A mixed surface poses a difficult problem in recognition. On this N-acetyltransferase domain-containing protein from Actinomycetes, strands carrying both aliphatic and polar side chains lie beside a long terminal stretch rich in threonine, serine and arginine. An antibody Fv must cover the nonpolar patches while replacing the hydrogen bonds that polar groups lose when water leaves.

Target sequence: MTDAAEQHRYEGRVDGQLAAIAEYIATPDLVVFTHTEVLPGHEGRGIASQLVHQALDDVRRQGSKVLPLCPFVAGWMQRHSEGYGDLEYRSRTTITASTG

Starting Fv, heavy and light chains: VH: QVQLQESGPGLVKPSETLSLTCTVSGGSSSSISIFWGWIRQPPGKGLEWIGSINHSGDTNYNPSLKSRVTISVDTSKNQFSLKMNSMTAADTAVYYCARLTLFIDEEPETDVYIAPDYWGQGTLVTVSS VL: QSALTQPPSVSGAPGQRVAISCTGSSANIGDENVVHWYQQLPRTAPKLLIYGDSNRASGVPDRFSGSQSGTSASLVITGLQPEDEADYFCQSADDSLNATVFGTGTKVTVL

The predicted pose of the binder on its target:
């Protein structure tokens, strides 16, 4: 896992090839995850889940919180709420999607 | 900079389906995933939120309209669209598309706001027999 | 509840101060939701004016200010100018509807 700050994303590589990305907006105390993608040829190997795990650990080391606007990151954090629920930013101002 | 333009028919018959497209041009929509929205305004009246969609396809609909609204996105064409079934005279309005912008305010504590910052010029849709 | 309540109109002479109220409920403004404000000039699309209760959007003069308290919000225009004649709308989230709601709108007339 690499934090490519110039591209505003965490990058996951397999054998030197870019395999997954997690895009973000960073502030001094908050990281907003906006998009997660597995690149062609790397699907079905859990690469995005590993990338998100490592990215969230890096955010924790920074002392920042996470706002998961990306559904993949949000779902990952919900499934791992015991260890990562304290990392989630609780915004009172975000307009939420209808849960329908 | 960023420009939005609504397109579609200005006249729709009662009970038929409205189909509108919003084309986004100009400005770099950099890596930020942002909500896109539809808002309407009956002539001489206030604003009503219809719904929104994000880059990932997650939708949010006004519950009073949800049963007859579908919003979709086509990122390859920089477009998003609105379909509204079962149109009636009460649906006559100017329809606006909008880009929702993520604002981050860090003082006194970090707050995140989402608001329609870029609006199309609007298109009048009249429902008439 | 779908709409936030605003006075239908307010008026003032050039240079004066006008205030526009936006009255909500415990389900929207009173449930810690912020208020955004929009200006709509005649025959144009709305334009974001104030976001997050009190932050001015880019290019908005500092004679426009916003505030929020309890279940209500207020937009204040000081030094009123002829170009401020427009419709003004507030917006917030409504947690009971799980939706965005707009205010009923206020026409500002410059005398």
């Amino acid at each position: 896992m690499t934090d490519a700050a110039e591209q505003h994303r965490y990058e996951g590589r397999v054998d030197g090839q870019l395999a997954a990305i997690a895009e973000y907006i960073a502030t001094p105390d908050l990281v907003v995850f906006t998009h997660t993608e597995v690149l062609p040829g790397h699907e079905g190997r859990g690469i995005a889940s590993q990338l998100v795990h490592q990215a969230l650990d890096d955010v924790r080391r920074q002392g920042s919180k996470v706002l998961p606007l990306c559904p993949f990151v949000a779902g990952w954090m919900q499934r791992h709420s015991e260890g990562y629920g304290d990392l989630e930013y609780r915004s009172r101002t975000t307009i939420t999607a209808s849960t329908g | 900079q960023v420009q939005l333009q609504e397109s579609g028919p200005g006249l729709v018959k009662p009970s038929e389906t409205l189909s509108l497209t919003c084309t986004v041009s100009g400005g770099s929509s950099s890596s930020i995933s942002i909500f896109w929205g539809w808002i309407r305004q009956p002539p001489g009246k206030g604003l009503e939120w219809i719904g929104s969609i994000n880059h990932s396809g997650d939708t949010n609909y006004n519950p009073s309209l949800k049963s007859r609204v579908t919003i979709s996105v086509d990122t390859s064409k920089n477009q998003f669209s609105l379909k509204m079934n079962s149109m009636t005279a009460a649906d006559t309005a100017v329809y606006y598309c909008a880009r929702l912008t993520l604002f981050i305010d860090e003082e006194p504590e970090t707050d995140v706001y989402i608001a329609p910052d870029y609006w199309g010029q609007g298109t009048l849709v009249t429902v008439s027999s | 509840q779908s709409a936030l309540t605003q006075p239908p109109s307010v008026s003032g002479a050039p240079g004066q101060r006008v205030a526009i109220s936006c009255t909500g409920s415990s389900a929207n403004i009173g449930d810690e939701n912020v208020v955004h404000w929009y200006q709509q000039l005649p025959r144009t699309a709305p334009k974001l004016l104030i976001y997050g209760d009190s932050n001015r959007a880019s290019g908005v003069p500092d004679r426009f200010s916003g505030s929020q308290s309890g279940t209500s919000a207020s937009l204040v225009i000081t030094g009123l100018q002829p170009e401020d004649e427009a419709d003004y709308f507030c917006q917030s989230a409504d947690d009971s509807l799980n939706a965005t709601v707009f205010g009923t709108g206020t026409k500002v007339t410059v005398l």

Every structure and every verdict on binding here comes from prediction, not measurement. Numbering runs sequentially along each chain rather than by an antibody scheme. Each mutant is compared with the template, the best design up to that point.

Heavy Y113S/I114R with light Q91V underperforms in silico. In the template, the two CDR-H3 residues only graze the target's T93–I95 stretch, and light Q91 has no steady partner. The mutant yields no reliable pose, so the cause remains open.

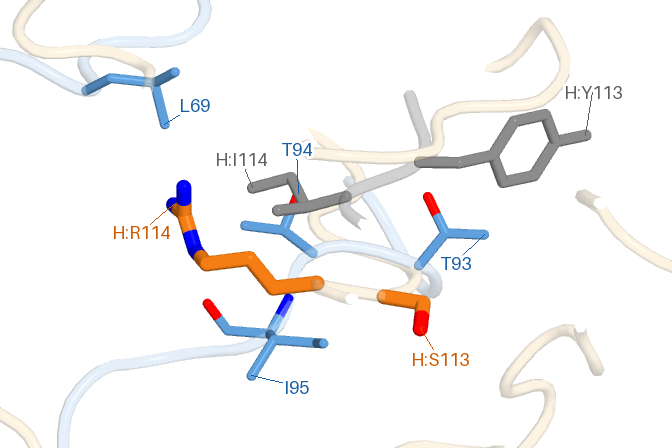
Heavy Y113S/I114R, laid onto the earlier pose, near target T93, T94 and I95, with old side chains gray, new ones orange and target residues blue. In every panel, a dashed line is a polar contact in that particular model; the discussion ignores those that don't recur across predictions.

Heavy I104F/Y113K leaves computed binding about level. Heavy I104 rests against target T27, while heavy Y113 brushes target T93. The modelled complex is too uncertain to place either the new ring or the new charge, and the template stays.

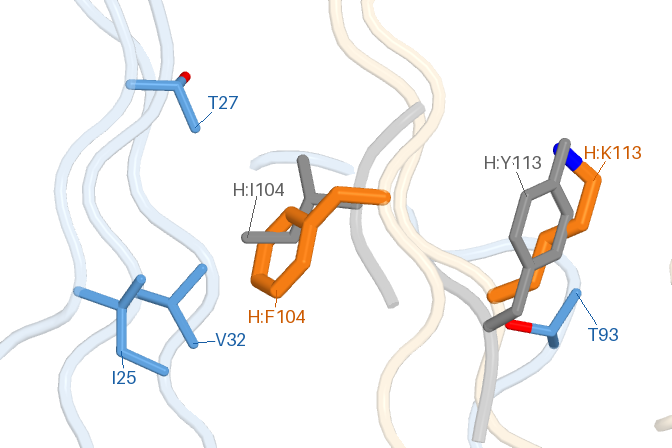
Heavy I104F/Y113K with target I25, T27, V32 and T93.

With heavy V112A and light V34A, computed binding goes up, and this mutant becomes the template. Heavy 112 gives up packing on target L67, and its backbone hydrogen bond moves from target T93 to Y89. Light 34, formerly against target T93, now packs on R92 and pairs with it backbone to backbone. Heavy Y113 also bonds to target R92, and heavy W49 and L100 reach target I95. Removing branched side chains plausibly lets the main chains approach, though the two edits cannot be credited separately.

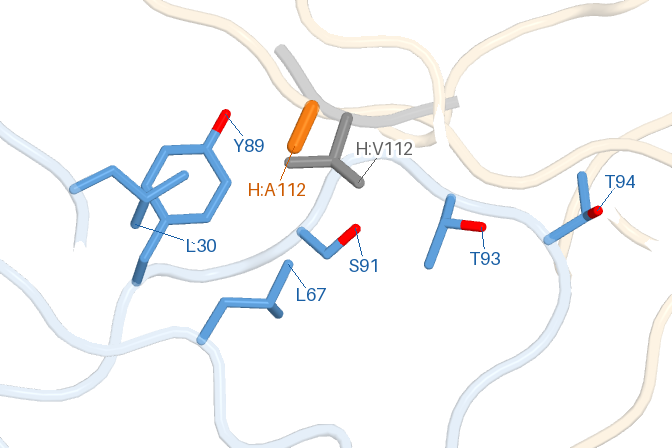
Heavy V112A among target L67, Y89, S91 and T93.

Heavy D58R/E106L/Y113D is expected to reduce affinity. Heavy 58 still lies against target P71, and heavy 106 loses a faint touch on target T27. Aspartate at heavy 113 packs on target T93, abandoning the tyrosine's hydrogen bond and packing with R92. The pose shifts, bringing new contacts with target Y89 and S98 but pulling heavy W49 and L100 off target I95. Uncovering that hydrophobic side chain may be part of the cost.

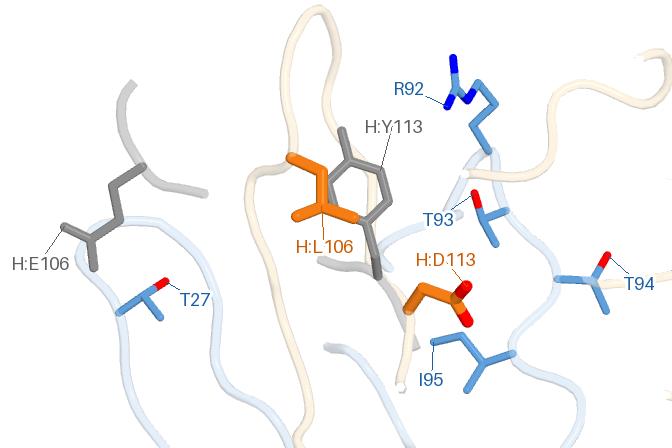
Heavy E106L/Y113D with target T27, R92, T93 and I95.

Computed binding goes down for heavy T110H with light A34Y. The template's threonine bonds to target D29 and packs on L30, while its alanine sits close against target R92. Rings could crowd either place, but without a trustworthy pose for the mutant, that is conjecture.

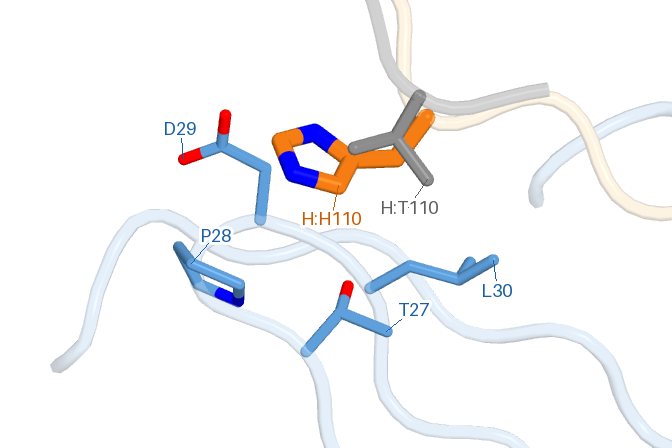
Heavy T110H beside target T27, P28, D29 and L30.

Heavy I32L/S33Y/N60Y outperforms the template in silico and replaces it. In CDR-H1, leucine keeps the contact with target I25, and tyrosine 33 joins it where serine had no steady partner. In CDR-H2, asparagine 60 only skimmed target T96 and S98, whereas tyrosine packs on target P71 and bonds to the backbone of L69. Tyrosine suits such mixed surfaces because its ring covers nonpolar atoms while its hydroxyl can satisfy a polar group.

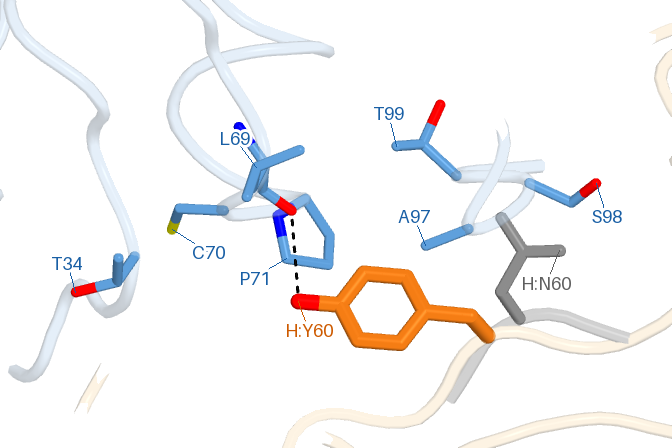
Heavy N60Y near target L69, P71 and S98, with the old binder laid onto the new pose.

The pairing of heavy H55G and light D53Y underperforms in silico. The histidine barely reached target E23, and neither new residue finds a steady partner. Heavy Y33 gains contacts with target T34 and L69, but heavy N54 loses its hydrogen bond to the target T34 backbone, and heavy D58 its bond to target H35. Glycine may loosen CDR-H2 enough to unsettle these neighbours.

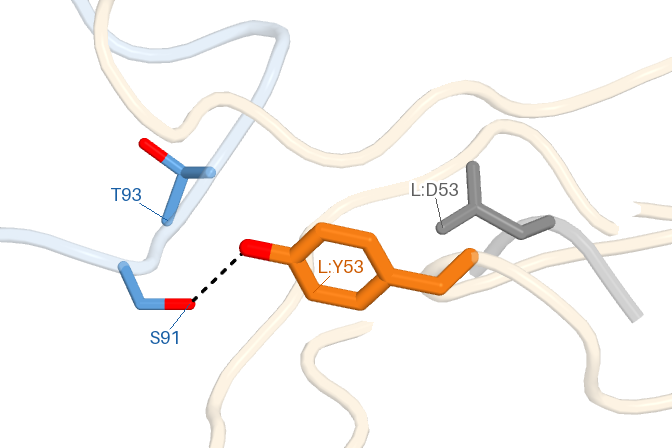
Light D53Y with target S91 and T93.

Heavy T110I with light T100L is expected to enhance affinity greatly, and both edits are carried forward. Heavy 110 keeps its backbone bond to target Y89 and extends its packing from target L30 to D29, K65 and Y89. Light 100 trades a glancing contact with target T96 for packing on I95. Each edit replaces a hydroxyl-bearing side chain with a larger hydrocarbon beside nonpolar surface, which probably improves burial. The pose also shifts: contacts with target P71 go, heavy L32 and S56 engage target E23, and heavy T59 pairs with the target S98 backbone.

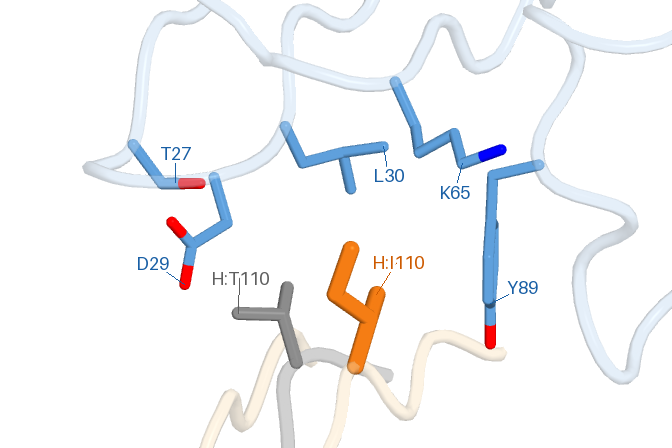
Heavy T110I among target D29, L30, K65 and Y89.

Computed binding falls steeply with heavy Y33F and light N33K/G52A. The phenylalanine still packs on target I25 and light 52 still grazes target R92, although heavy L32 leaves target E23. Light N33 bonded to both the side chain and backbone of target T94. Lysine keeps only the former bond, reaches target S91 and R92, and brings positive charge close to target R90. Repulsion in this arginine-rich stretch is a plausible contributor.

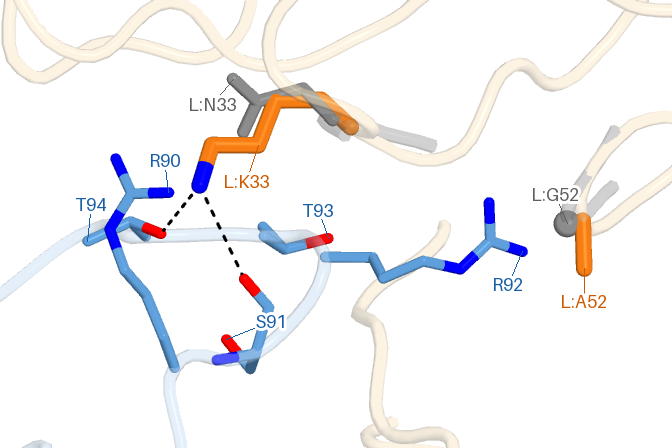
Light N33K/G52A with target R90, S91, R92 and T94.

Heavy D58G with light E32H is expected to lower affinity. Glycine cannot reproduce the aspartate's hydrogen bond and packing with target H35, and the bond from heavy N54 to target T34 also disappears. Light 32 comes into closer contact with target R92, but this apparently fails to offset the losses in CDR-H2 and the removal of an acid near that arginine.

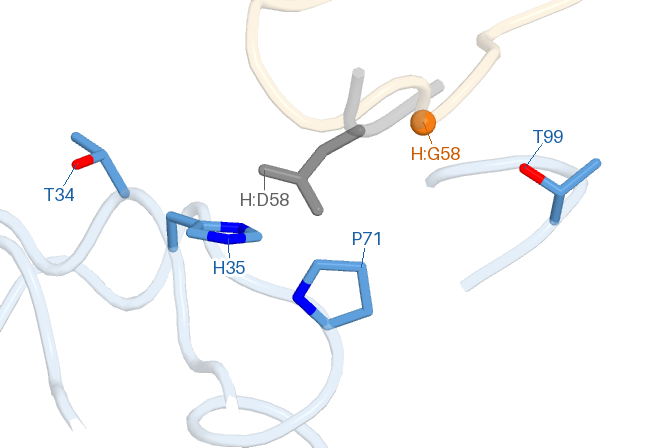
Heavy D58G near target T34, H35 and P71.

Heavy Y33F/S56R/I114T underperforms the template in silico. Arginine 56 replaces the serine's hydrogen bond to target E23 with salt bridges to target E23 and E37, and heavy 114 keeps its hold on target T93. However, heavy 33 slips off target I25, and heavy L32 off target H8 and E23. Salt bridges carry a desolvation cost and may not repay this lost packing.

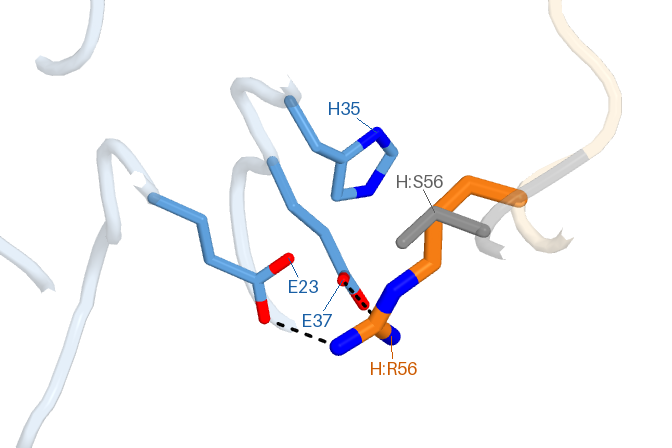
Heavy S56R with target E23, H35 and E37.

Computed binding hardly moves with heavy S56D/Y60I/Y61F, which is not adopted. Aspartate 56 bonds to target H35 instead of E23. Isoleucine 60 forfeits the bond to the target L69 backbone but lies along target I95–A97, and heavy 61 releases target S98. Heavy L32 loses its packing, while heavy Y33 gains target T34 and L69, and heavy D58 gains target P71. The exchanges seem to balance.

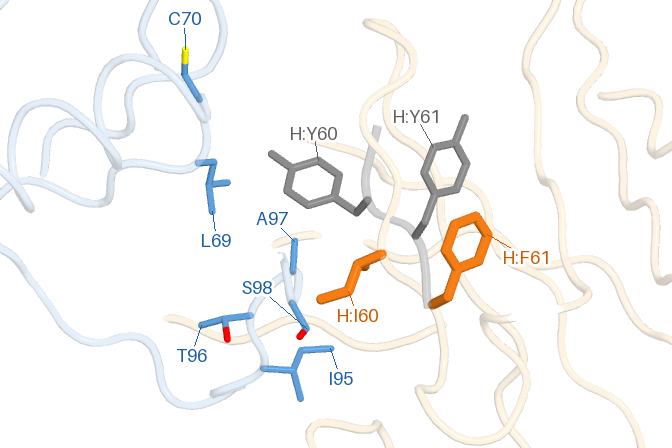
Heavy Y60I/Y61F with target L69, I95, A97 and S98.

Heavy L32V/I104F is expected to reduce affinity sharply. Leucine spans target H8, E23 and I25, but the shorter valine scarcely reaches I25. Phenylalanine 104 adds target V32 to the existing contacts with T27 and L30, yet heavy E106 comes away from target P28 and D29. Lost reach in CDR-H1 and a displaced part of CDR-H3 could both matter.

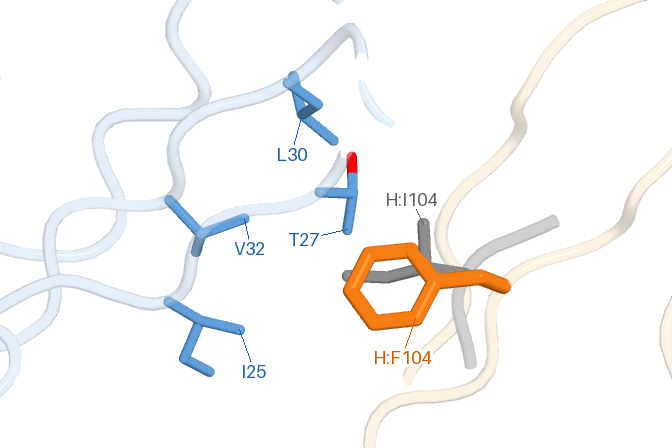
Heavy I104F against target T27, L30 and V32.

For heavy Y60D/I110T/Y113F, computed binding goes down. Aspartate 60 makes only weak contacts in place of the tyrosine's bond to the target L69 backbone and packing on A97. Threonine 110 retains target Y89 but loses D29, L30 and K65, while heavy 113 still packs on target R92. Heavy L32 and N54 lose contacts too. The result fits a preference for isoleucine at heavy 110 without isolating it.

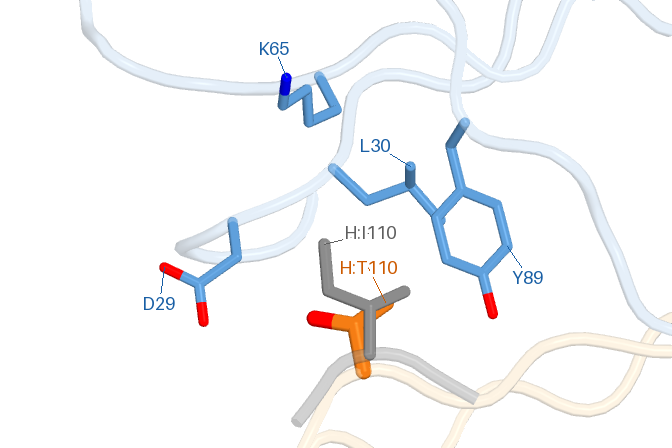
Heavy I110T among target D29, L30, K65 and Y89.

Heavy Y61W/L102F underperforms by a wide margin in silico. Tryptophan 61 stays against target S98 but loses the backbone hydrogen bond. Phenylalanine 102 extends its packing from target V32 to L67 and L69, while heavy I104 leaves target L30 and heavy L32 leaves target E23. The larger rings may prop the surfaces apart, so that a local gain costs fit elsewhere.

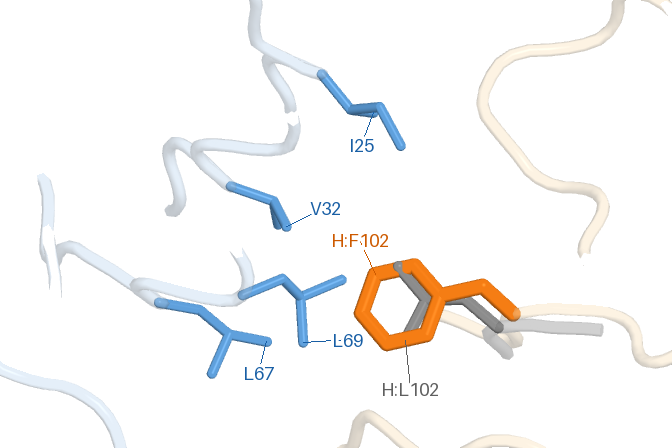
Heavy L102F with target V32, L67 and L69.

A large drop in computed binding accompanies heavy L32I/A112V. Isoleucine 32 keeps target H8 and I25 but misses E23. Valine 112 recovers packing on target L67, at the expense of the alanine's backbone bonds to target Y89 and R92. Heavy Y60, L102 and E106 also lose contacts. As in the earlier exchange at this position, valine appears to hinder the close approach of the main chains.

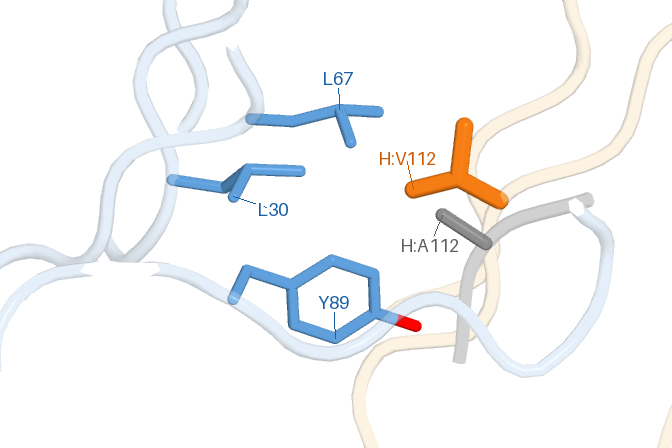
Heavy A112V beside target L30, L67 and Y89.

Heavy S56L/Y61F is expected to weaken binding. Phenylalanine 61 preserves the contacts with target S98. Leucine 56 still packs on target H35 but cannot hydrogen-bond to E23, and heavy L32 and N54 lose their respective holds on target E23 and T34. Hydrocarbon seems a poor substitute beside this carboxylate.

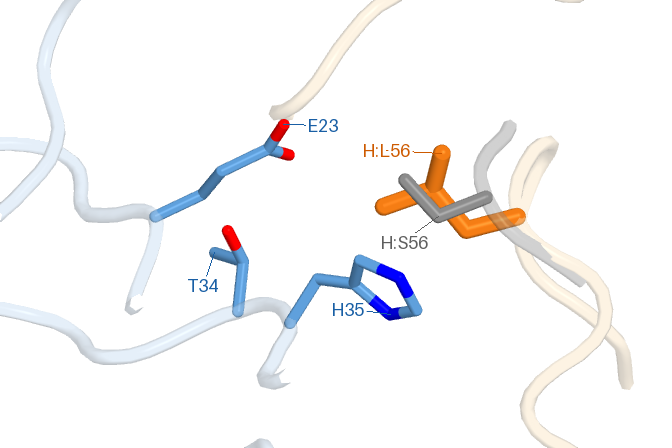
Heavy S56L with target E23, T34 and H35.

The best design overall carries heavy I32L/S33Y/N60Y/T110I/V112A and light V34A/T100L. It far outperforms the starting Fv in silico, and its interface is modelled with confidence.

Final sequences: VH: QVQLQESGPGLVKPSETLSLTCTVSGGSSSSLYIFWGWIRQPPGKGLEWIGSINHSGDTYYNPSLKSRVTISVDTSKNQFSLKMNSMTAADTAVYYCARLTLFIDEEPEIDAYIAPDYWGQGTLVTVSS VL: QSALTQPPSVSGAPGQRVAISCTGSSANIGDENAVHWYQQLPRTAPKLLIYGDSNRASGVPDRFSGSQSGTSASLVITGLQPEDEADYFCQSADDSLNALVFGTGTKVTVL

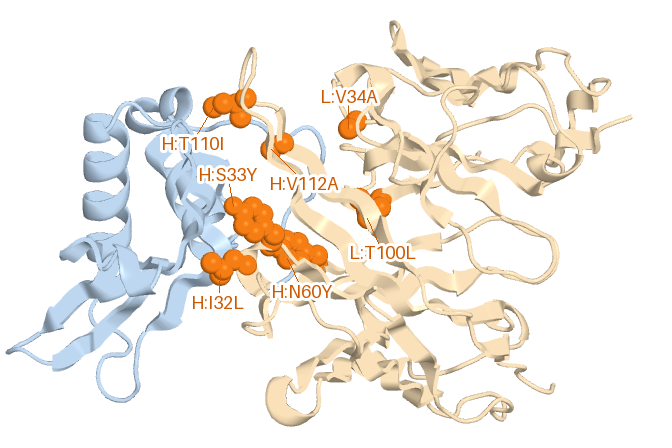
The whole final complex, with the target pale blue, the binder pale orange and side chains that differ from the start as orange spheres.

The predictions favor a binder that follows the target's terminal stretch closely, with the caution that every edit was tested alongside others. Alanines at heavy 112 and light 34 accompany backbone pairing with target R92, and heavy 59 and 61 hold target S98 through the main chain. Acids at heavy 111 and light 31, 53 and 95 complement target R90 and R92, while light N33 bonds to target T94.

On the nonpolar patches, the predictions favor isoleucine at heavy 110 against target L30 and Y89, leucine at light 100 beside heavy W49 on target I95, and leucine and tyrosine at heavy 32 and 33 over target I25. Compact polar residues at heavy 54, 56 and 58 suit target T34, E23 and H35, respectively. Tyrosine at heavy 60 reaches the target L69 backbone, although a mutant with isoleucine there holds level.

The changes to avoid, judging by computed binding, are positive charge near target R90, glycine substitutions in CDR-H2, branching next to the backbone at heavy 32 or 112, and added bulk that gains local contacts while dislodging its neighbours.